The binder covers a largely nonpolar, mostly helical face of a bacterial DNA-(apurinic or apyrimidinic site) lyase, a DNA repair enzyme. It is a 76-residue minibinder that lays two helices against this surface.

Target sequence: MAGLGNIYVCEALWRARISPRRQAGTIKGERAERLASAVRNVIAEAIEAGGSTLRDYAGADGALGYFQHRFDAYGREGQPCRGAVAGSRCGKPIIRIVQQGRSTFHCPKCQR

Starting binder: HPKSAAEMIKEVLKEVKKDVKKKLKKKKKELKKLKKKGDPDAEEEIKKLKKQIEHLEGILEGLEDLMKMFKDDDDD

Predicted structure:
């Protein structure tokens, strides 16, 4: 159960380009607006995936449904970041770190 | 007069959490109705509904995790 919550945190932070190590008090202005939008979008997509696509994608292991194919950070350690930097694809490998006993996945180039 | 960044984020998280709780309540009510009917052909639908409920509960947990990020960052 804790893993599903961590998924949405990782995805929201990636979309907002915010480091999971950044202190919350420094999330201001444009960063705060990006995070608010990212939270709304990630959760809306997660709900729609669970509600509108009821098929078990992975068969025996399909607890997450179809949403897991849309991950940009979670579970992607070592895989290239899909973000864009100055008009170019980022490609930096996603890094896994441990925070409060949970795995956090992020792009060290895009997420600041 | 403008809200602080922390207040804006907390309000968004609370709003989204409220919507998720509403959907979760509806799904749990639907599951209870299906179980009460006792229709042997409803087993697959019950299984699907349980997965949807688990999914929504995971979303709530993630929202609570996000809210914790902004809870301890006051001006102390």
């Amino acid at each position: 159960m804790a893993g599903l919550g961590n998924i949405y945190v990782c995805e929201a932070l990636w979309r907002a380009r915010i480091s999971p190590r950044r202190q919350a008090g420094t999330i201001k202005g444009e960063r705060a607006e990006r995070l608010a939008s990212a939270v709304r979008n990630v959760i809306a997509e997660a709900i729609e995936a669970g509600g509108s696509t009821l098929r078990d994608y992975a068969g025996a292991d399909g607890a997450l449904g179809y949403f897991q194919h849309r991950f940009d950070a979670y579970g992607r350690e070592g895989q290239p970041c899909r973000g864009a930097v100055a008009g170019s694809r980022c490609g930096k490998p996603i890094i896994r770190i441990v925070q409060q006993g949970r795995s956090t996945f992020h792009c060290p180039k895009c997420q600041r | 007069h403008p809200k602080s960044a922390a207040e804006m984020i907390k309000e968004v998280l609370k709003e989204v959490k409220k919507d998720v709780k509403k959907k979760l309540k509806k799904k749990k009510k639907e599951l209870k109705k299906l179980k009460k009917k006792g229709d042997p052909d409803a087993e697959e639908e019950i299984k699907k509904l349980k997965k949807q409920i688990e999914h929504l509960e995971g979303i709530l947990e993630g929202l609570e995790d996000l809210m914790k990020m902004f809870k301890d960052d006051d001006d102390d």

Every structure and binding effect described here comes from computation, and none has been measured. Each mutant is built on, and compared with, the parent sequence, meaning the best design up to that point.

## V16L

Binder V16, in the first helix, rests against target I43. Does V16L weaken predicted binding?

No, it strengthens it, and the mutant becomes the parent sequence. Leucine keeps the contact with I43, while binder H55 gains one with target A63. The longer side chain probably fills the space beside I43 more snugly.

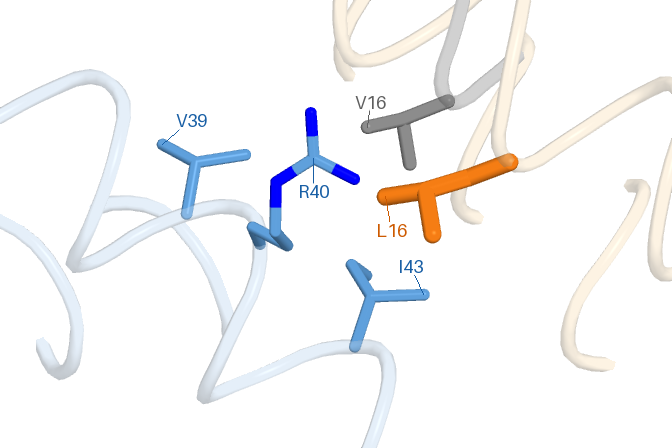
V16L beside target V39, R40 and I43, with the old side chain in gray, the new one in orange and target residues in blue. Each close-up shows one of several predicted models, with close polar atoms joined by dashes; a bond that most other predictions lack is treated as absent in the text.

## V12A, L16I, V20L and L56E

Binder V12 lies against target R40 and L16 against I43, while V20 and L56 only graze target I47. Are these four mutations deleterious to modelled binding?

Yes, severely, so the parent sequence stays. I16 touches R40 and I43, and L20 reaches I47, but A12 all but loses R40 and binder K23 leaves I47. Shrinking position 12 and putting a charge near nonpolar I47 are both plausible costs, though they cannot be separated.

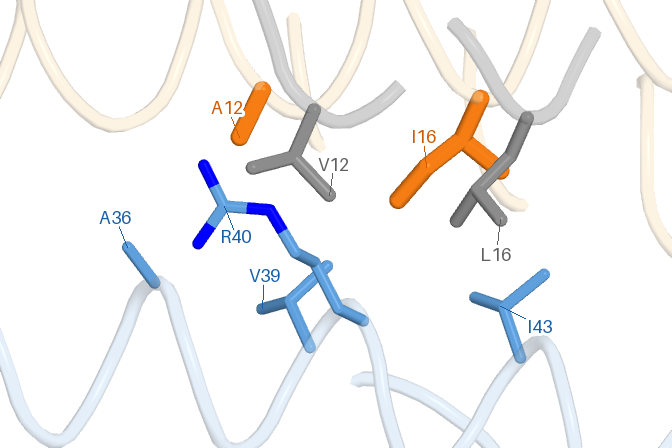
L16I and V12A with target A36, V39, R40 and I43.

## M8F, V12Y, Q52T and H55F

In the first helix, M8 touches target A32, E33 and A36, and V12 touches R40. In the second, Q52 skims target G50 to S52, and H55 hydrogen-bonds to the backbone of target A46, G50 and A63. Will these mutations let the binder engage the target more strongly?

No, it is predicted to engage far less strongly, and they are dropped. The mutant cannot be placed reliably on the target, so its contacts are unknown. Phenylalanine cannot make histidine's hydrogen bonds, and the rings at 8 and 12 may crowd the target helix.

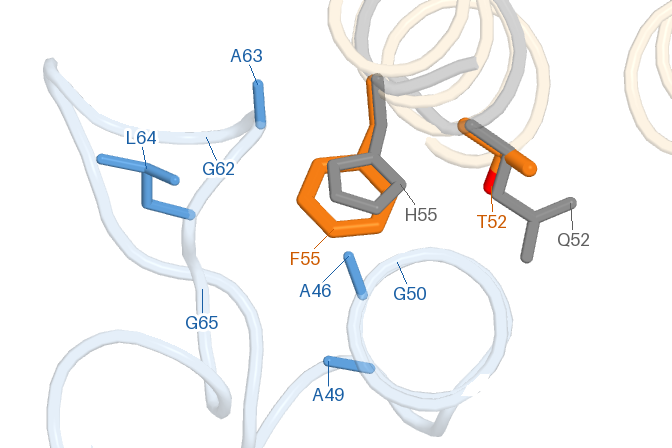
H55F and Q52T, with the mutant laid onto the earlier pose, near target A46, A49, G50 and G62 to G65.

## L66F

Binder L66, late in the second helix, contacts target V9. Would you expect L66F to weaken or strengthen the binder's grip?

Neither: the computed grip is essentially unchanged, and leucine stays. The ring reaches target Y8 and V39 as well as V9, and binder V12 also meets V39. The site seems to accept either nonpolar side chain, and touching more residues need not bring a gain.

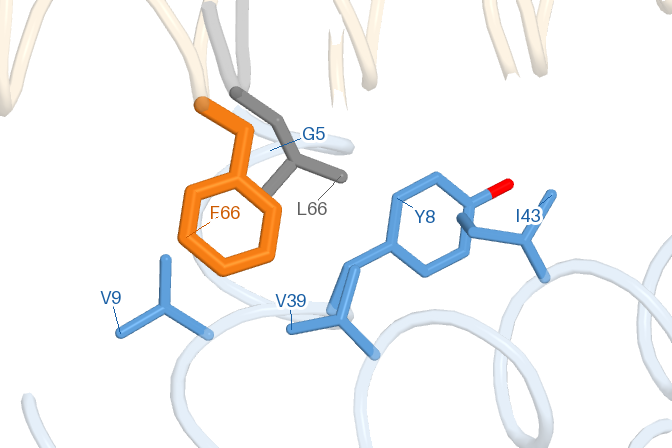
L66F among target G5, Y8, V9, V39 and I43.

## L16W

Binder L16 sits against target I43. Does predicted binding rise after L16W?

No, it falls, and leucine is retained. Tryptophan spreads over target R40, I43, A44 and I47 and hydrogen-bonds to the R40 backbone. However, binder K23 loses target I47 and H55 loses target A63. With leucine ahead of both valine and tryptophan, this site appears to prefer a medium size, perhaps because a large ring shifts the neighboring contacts.

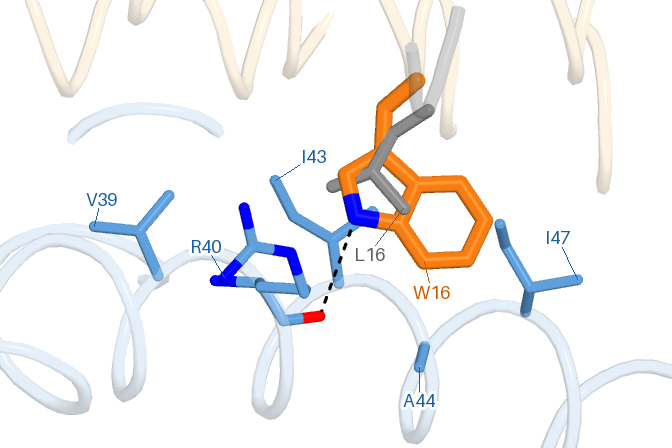
L16W against target V39, R40, I43, A44 and I47.

## D65M

Binder D65 only brushes target G3, L4 and G5 in the parent sequence, although in the starting model it forms a salt bridge with target R102. Does D65M weaken modelled binding?

No, it strengthens it, giving a new parent sequence. Methionine settles on target G5, N6 and V9. Binder E61 gains a hydrogen bond to the G5 backbone and F70 reaches target A24, though H55 loses target A63. A flexible nonpolar chain probably suits this patch better than a carboxylate, which is costly to take out of water.

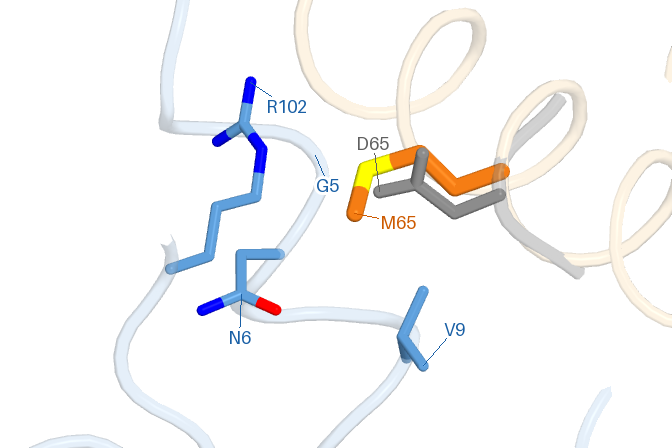
D65M, with the old binder laid onto the new pose, beside target G5, N6, V9 and R102.

## I9M, L16M, K27V and E54Y

Binder I9 contacts target A32 and L35, and L16 now spans target V39, R40 and I43. Binder E54 touches target L4, while K27 has no lasting partner. Is this set of mutations deleterious to predicted binding?

Yes, highly deleterious, and it is discarded. M9 and Y54 keep the old partners and V27 still has none, but M16 loses I43. Binder V12 also leaves R40, and H55 loses its hydrogen bond to target A46. These losses may explain the drop, without singling out one mutation.

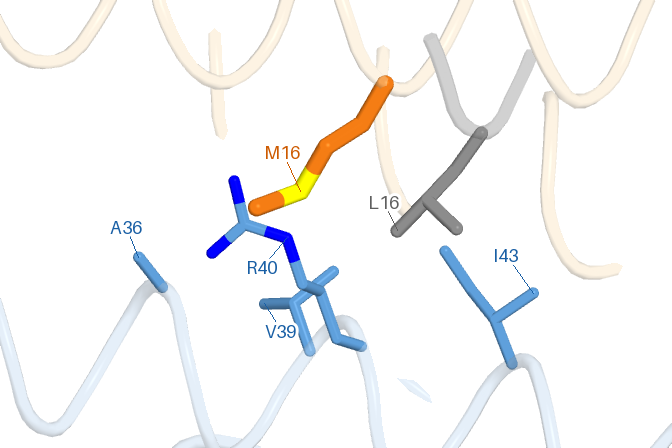
L16M with target A36, V39, R40 and I43.

## K48I, K51L, L56Y and G58N

All four sites lie in the binder's second helix. K48 grazes target L54, K51 touches target G62, L56 has no persistent contact, and G58 lies lightly by target L4, G5 and Y8. Will the mutations let the binder engage the target more strongly?

Yes, more strongly in the prediction, and all four enter the parent sequence. I48 rests on target R55 and L51 on L54. Y56 covers target I47 and G50 and hydrogen-bonds to their backbone, while N58 does likewise with L4. Binder V20 also reaches I47, and Q52 bonds to the G50 backbone. Pairing exposed backbone while adding nonpolar contact probably helps, but the credit belongs to the group.

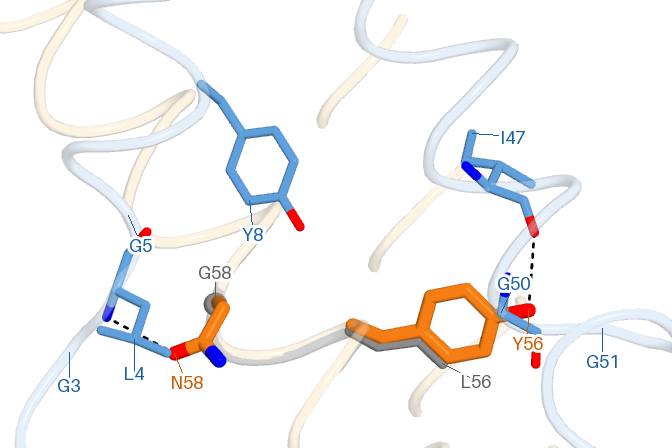
G58N and L56Y with target G3, L4, G5, Y8, I47, G50 and G51.

## A5R

Binder A5, near the start of the first helix, makes only glancing contact with target I27, K28 and A32. Does A5R loosen or tighten the modelled grip?

It loosens it, so alanine stays. Arginine lies against K28, and binder D73 picks up target A24 and the G25 backbone. Bringing a positive charge next to a lysine may cost more than these contacts return.

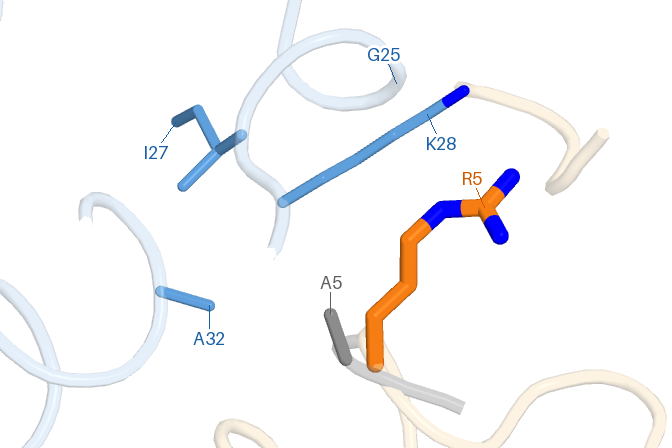
A5R near target G25, I27, K28 and A32.

## L51Q, E61K, G62F and M65F

Binder L51 touches target L54, and E61 hydrogen-bonds to the backbone of target L4 and G5. Binder G62 lies just clear of target G5, Y8 and V9, while M65 covers G5, N6, V9 and R102. Does computed binding rise after these mutations?

No, it falls sharply, and none is kept. F62 presses into G5, Y8, V9 and I43, but F65 only skims V9. K61 trades the backbone bonds for contact with target M1. Binder Q51, Q52 and H55 all lose L54, and binder E45 loses its salt bridge to target R55. One possibility is that a ring in place of glycine props the helix away from the surface.

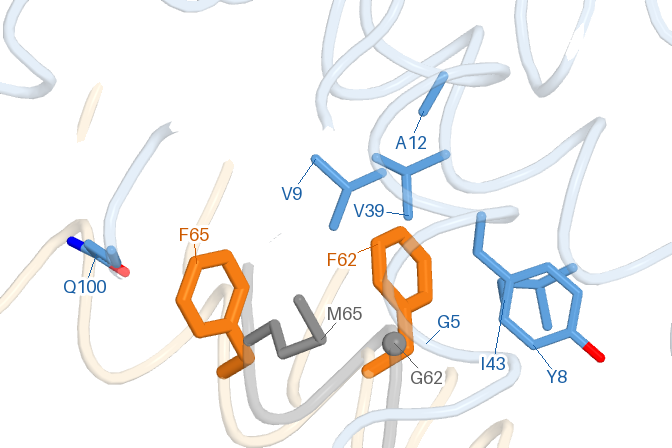
G62F and M65F among target G5, Y8, V9, A12, V39, I43 and Q100.

## I9Y, L16V, Y56T and L66I

Binder I9 touches target A32 and L35, L16 covers V39, R40 and I43, Y56 holds I47 and G50, and L66 meets V9 and V39. Do these four mutations weaken predicted binding?

Yes, they do, and the parent sequence stands. Y9 adds target I27 and I66 keeps the same partners, but V16 retains only I43 and T56 has no stable contact. The shorter side chains at 16 and 56 are reasonable suspects, especially since leucine has already outperformed valine at 16.

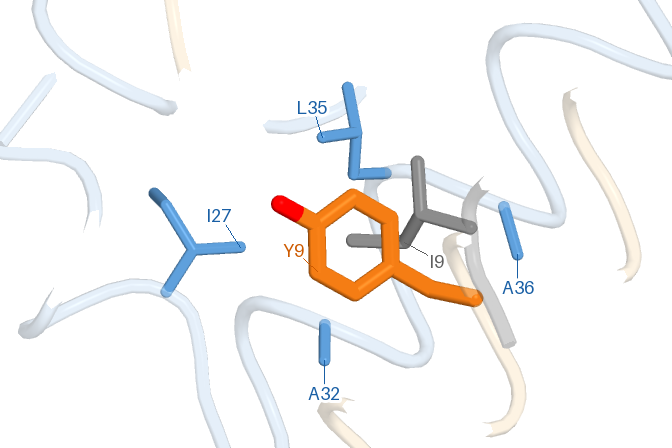
I9Y beside target I27, A32, L35 and A36.

## I59V

Binder I59, midway along the second helix, nestles among target Y8, I43, A46 and I47. Is I59V deleterious to modelled binding?

No, it is neutral, and the parent sequence keeps isoleucine. Valine, one carbon smaller, gives up I47 but holds the others. Binder V20, K23 and Y56 also touch I47, which may make that contact dispensable.

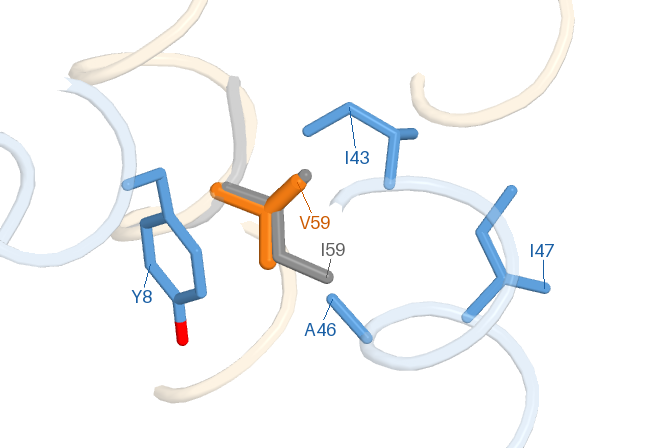
I59V among target Y8, I43, A46 and I47.

## K23H, E30R, E54T and I59V

Binder K23 touches target I47, E30 has no regular target partner, and E54 brushes target M1. I59 sits among target Y8, I43, A46 and I47. Will these mutations together let the binder engage the target more strongly?

Yes, the computed engagement is stronger, and all four are carried forward. H23 keeps I47, T54 settles on M1, V59 again releases I47, and R30 stays unpaired. Binder M8 gains target A36, H55 rests on A46, and Y56 bonds to the G51 backbone, while the E45 salt bridge to target R55 and L51's contact with L54 disappear. Since I59V alone is neutral, the gain probably needs at least one of the others, but the contacts do not show which.

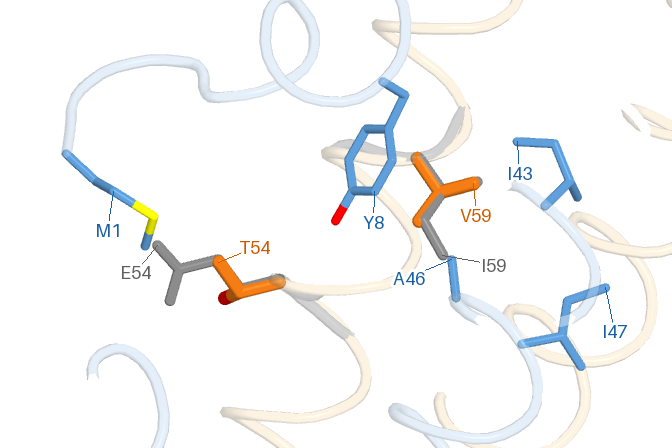
I59V and E54T with target M1, Y8, I43, A46 and I47.

## Y56N

Binder Y56 lies over target I47 and G50 and hydrogen-bonds to the backbone of I47 and G51. Would you say Y56N weakens or strengthens the predicted grip?

It weakens it, so tyrosine remains. Asparagine finds no steady partner, binder M8 loses target A36, and V59 loses A46. This mutation isolates the value of Y56. Leucine, glutamate and threonine also make little or no contact here, suggesting that the site needs tyrosine's reach along with its hydroxyl.

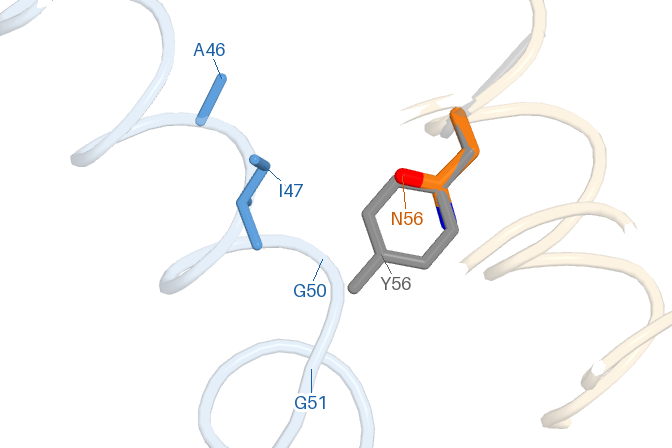
Y56N near target A46, I47, G50 and G51.

## A5Y

Binder A5 still only skirts target I27, K28 and A32. Does modelled binding rise after A5Y?

No, it stays flat, and the mutation is not adopted. Tyrosine lies on target K28, G29 and A32, while binder M8 loses A36 and L51 loses A58. Tolerance of this large neutral ring suggests that arginine's problem here is charge rather than bulk.

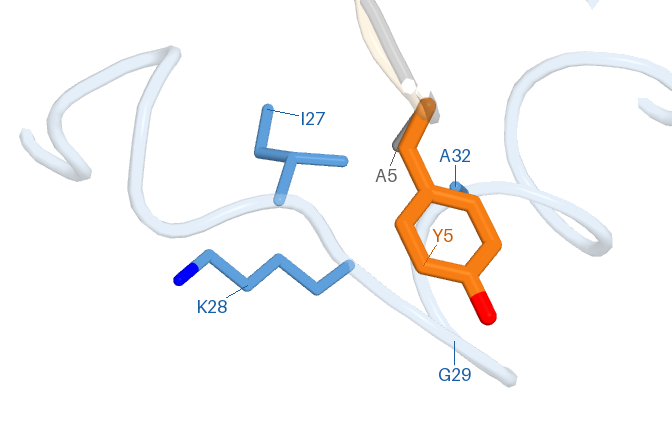
A5Y against target I27, K28, G29 and A32.

## V20Q

Binder V20, in the first helix, rests on target I47. Does V20Q weaken predicted binding?

Yes, it does, and valine is kept. Glutamine still touches I47, and binder H55 and Y56 gain bonds to the G50 backbone, but H23 loses I47, M8 loses A36 and H55 no longer rests on A46. A polar amide is probably a poor cover for an isoleucine.

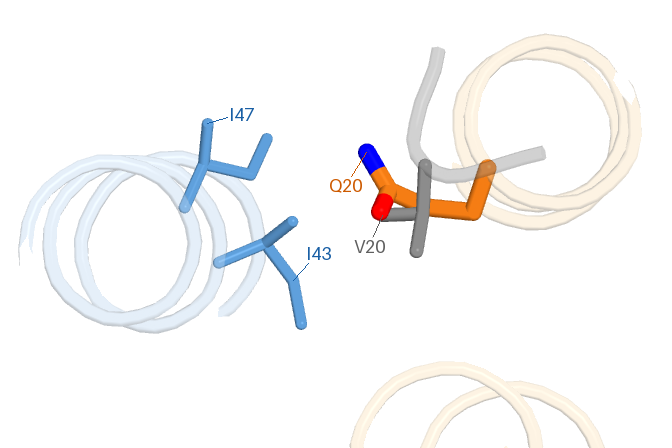
V20Q beside target I43 and I47.

## The resulting binder

The best design carries V16L, K23H, E30R, K48I, K51L, E54T, L56Y, G58N, I59V and D65M. It is predicted to bind far better than the start, with a confidently modelled interface.

Final sequence: HPKSAAEMIKEVLKELKKDVKKHLKKKKKRLKKLKKKGDPDAEEEIKILKLQITHYENVLEGLEMLMKMFKDDDDD

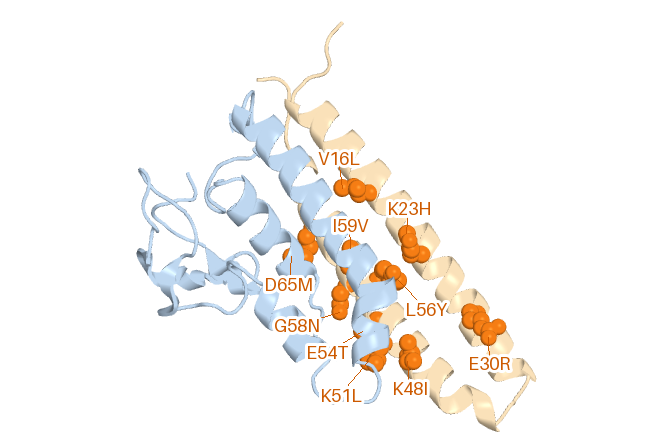
The final complex, with the target in pale blue, the binder in pale orange and side chains that differ from the start as orange spheres.

The predictions favor moderately sized nonpolar side chains along the target helix from A32 to I47. Binder M8, I9 and V12 cover its first part, L16 fits against V39, R40 and I43, and V20 covers I47, while E15 pairs with target R40. From the second helix, isoleucine or valine at 59, methionine at 65 and leucine or phenylalanine at 66 suit the surface around target Y8 and V9, with L63 on I43 and F70 on L35.

Where the target exposes backbone, the favored designs supply hydrogen bonds: binder H55 to target A46, Y56 to I47 and G51, N58 to L4, and E61 to L4 and G5. Of these, only Y56 is tested alone.

The predictions argue against tryptophan or valine at 16, glutamine at 20, asparagine at 56, and arginine at 5 beside target K28. Aromatic rings at 8, 12 or 62 and the loss of H55 or E61 also call for caution, though that evidence comes only from combined mutations.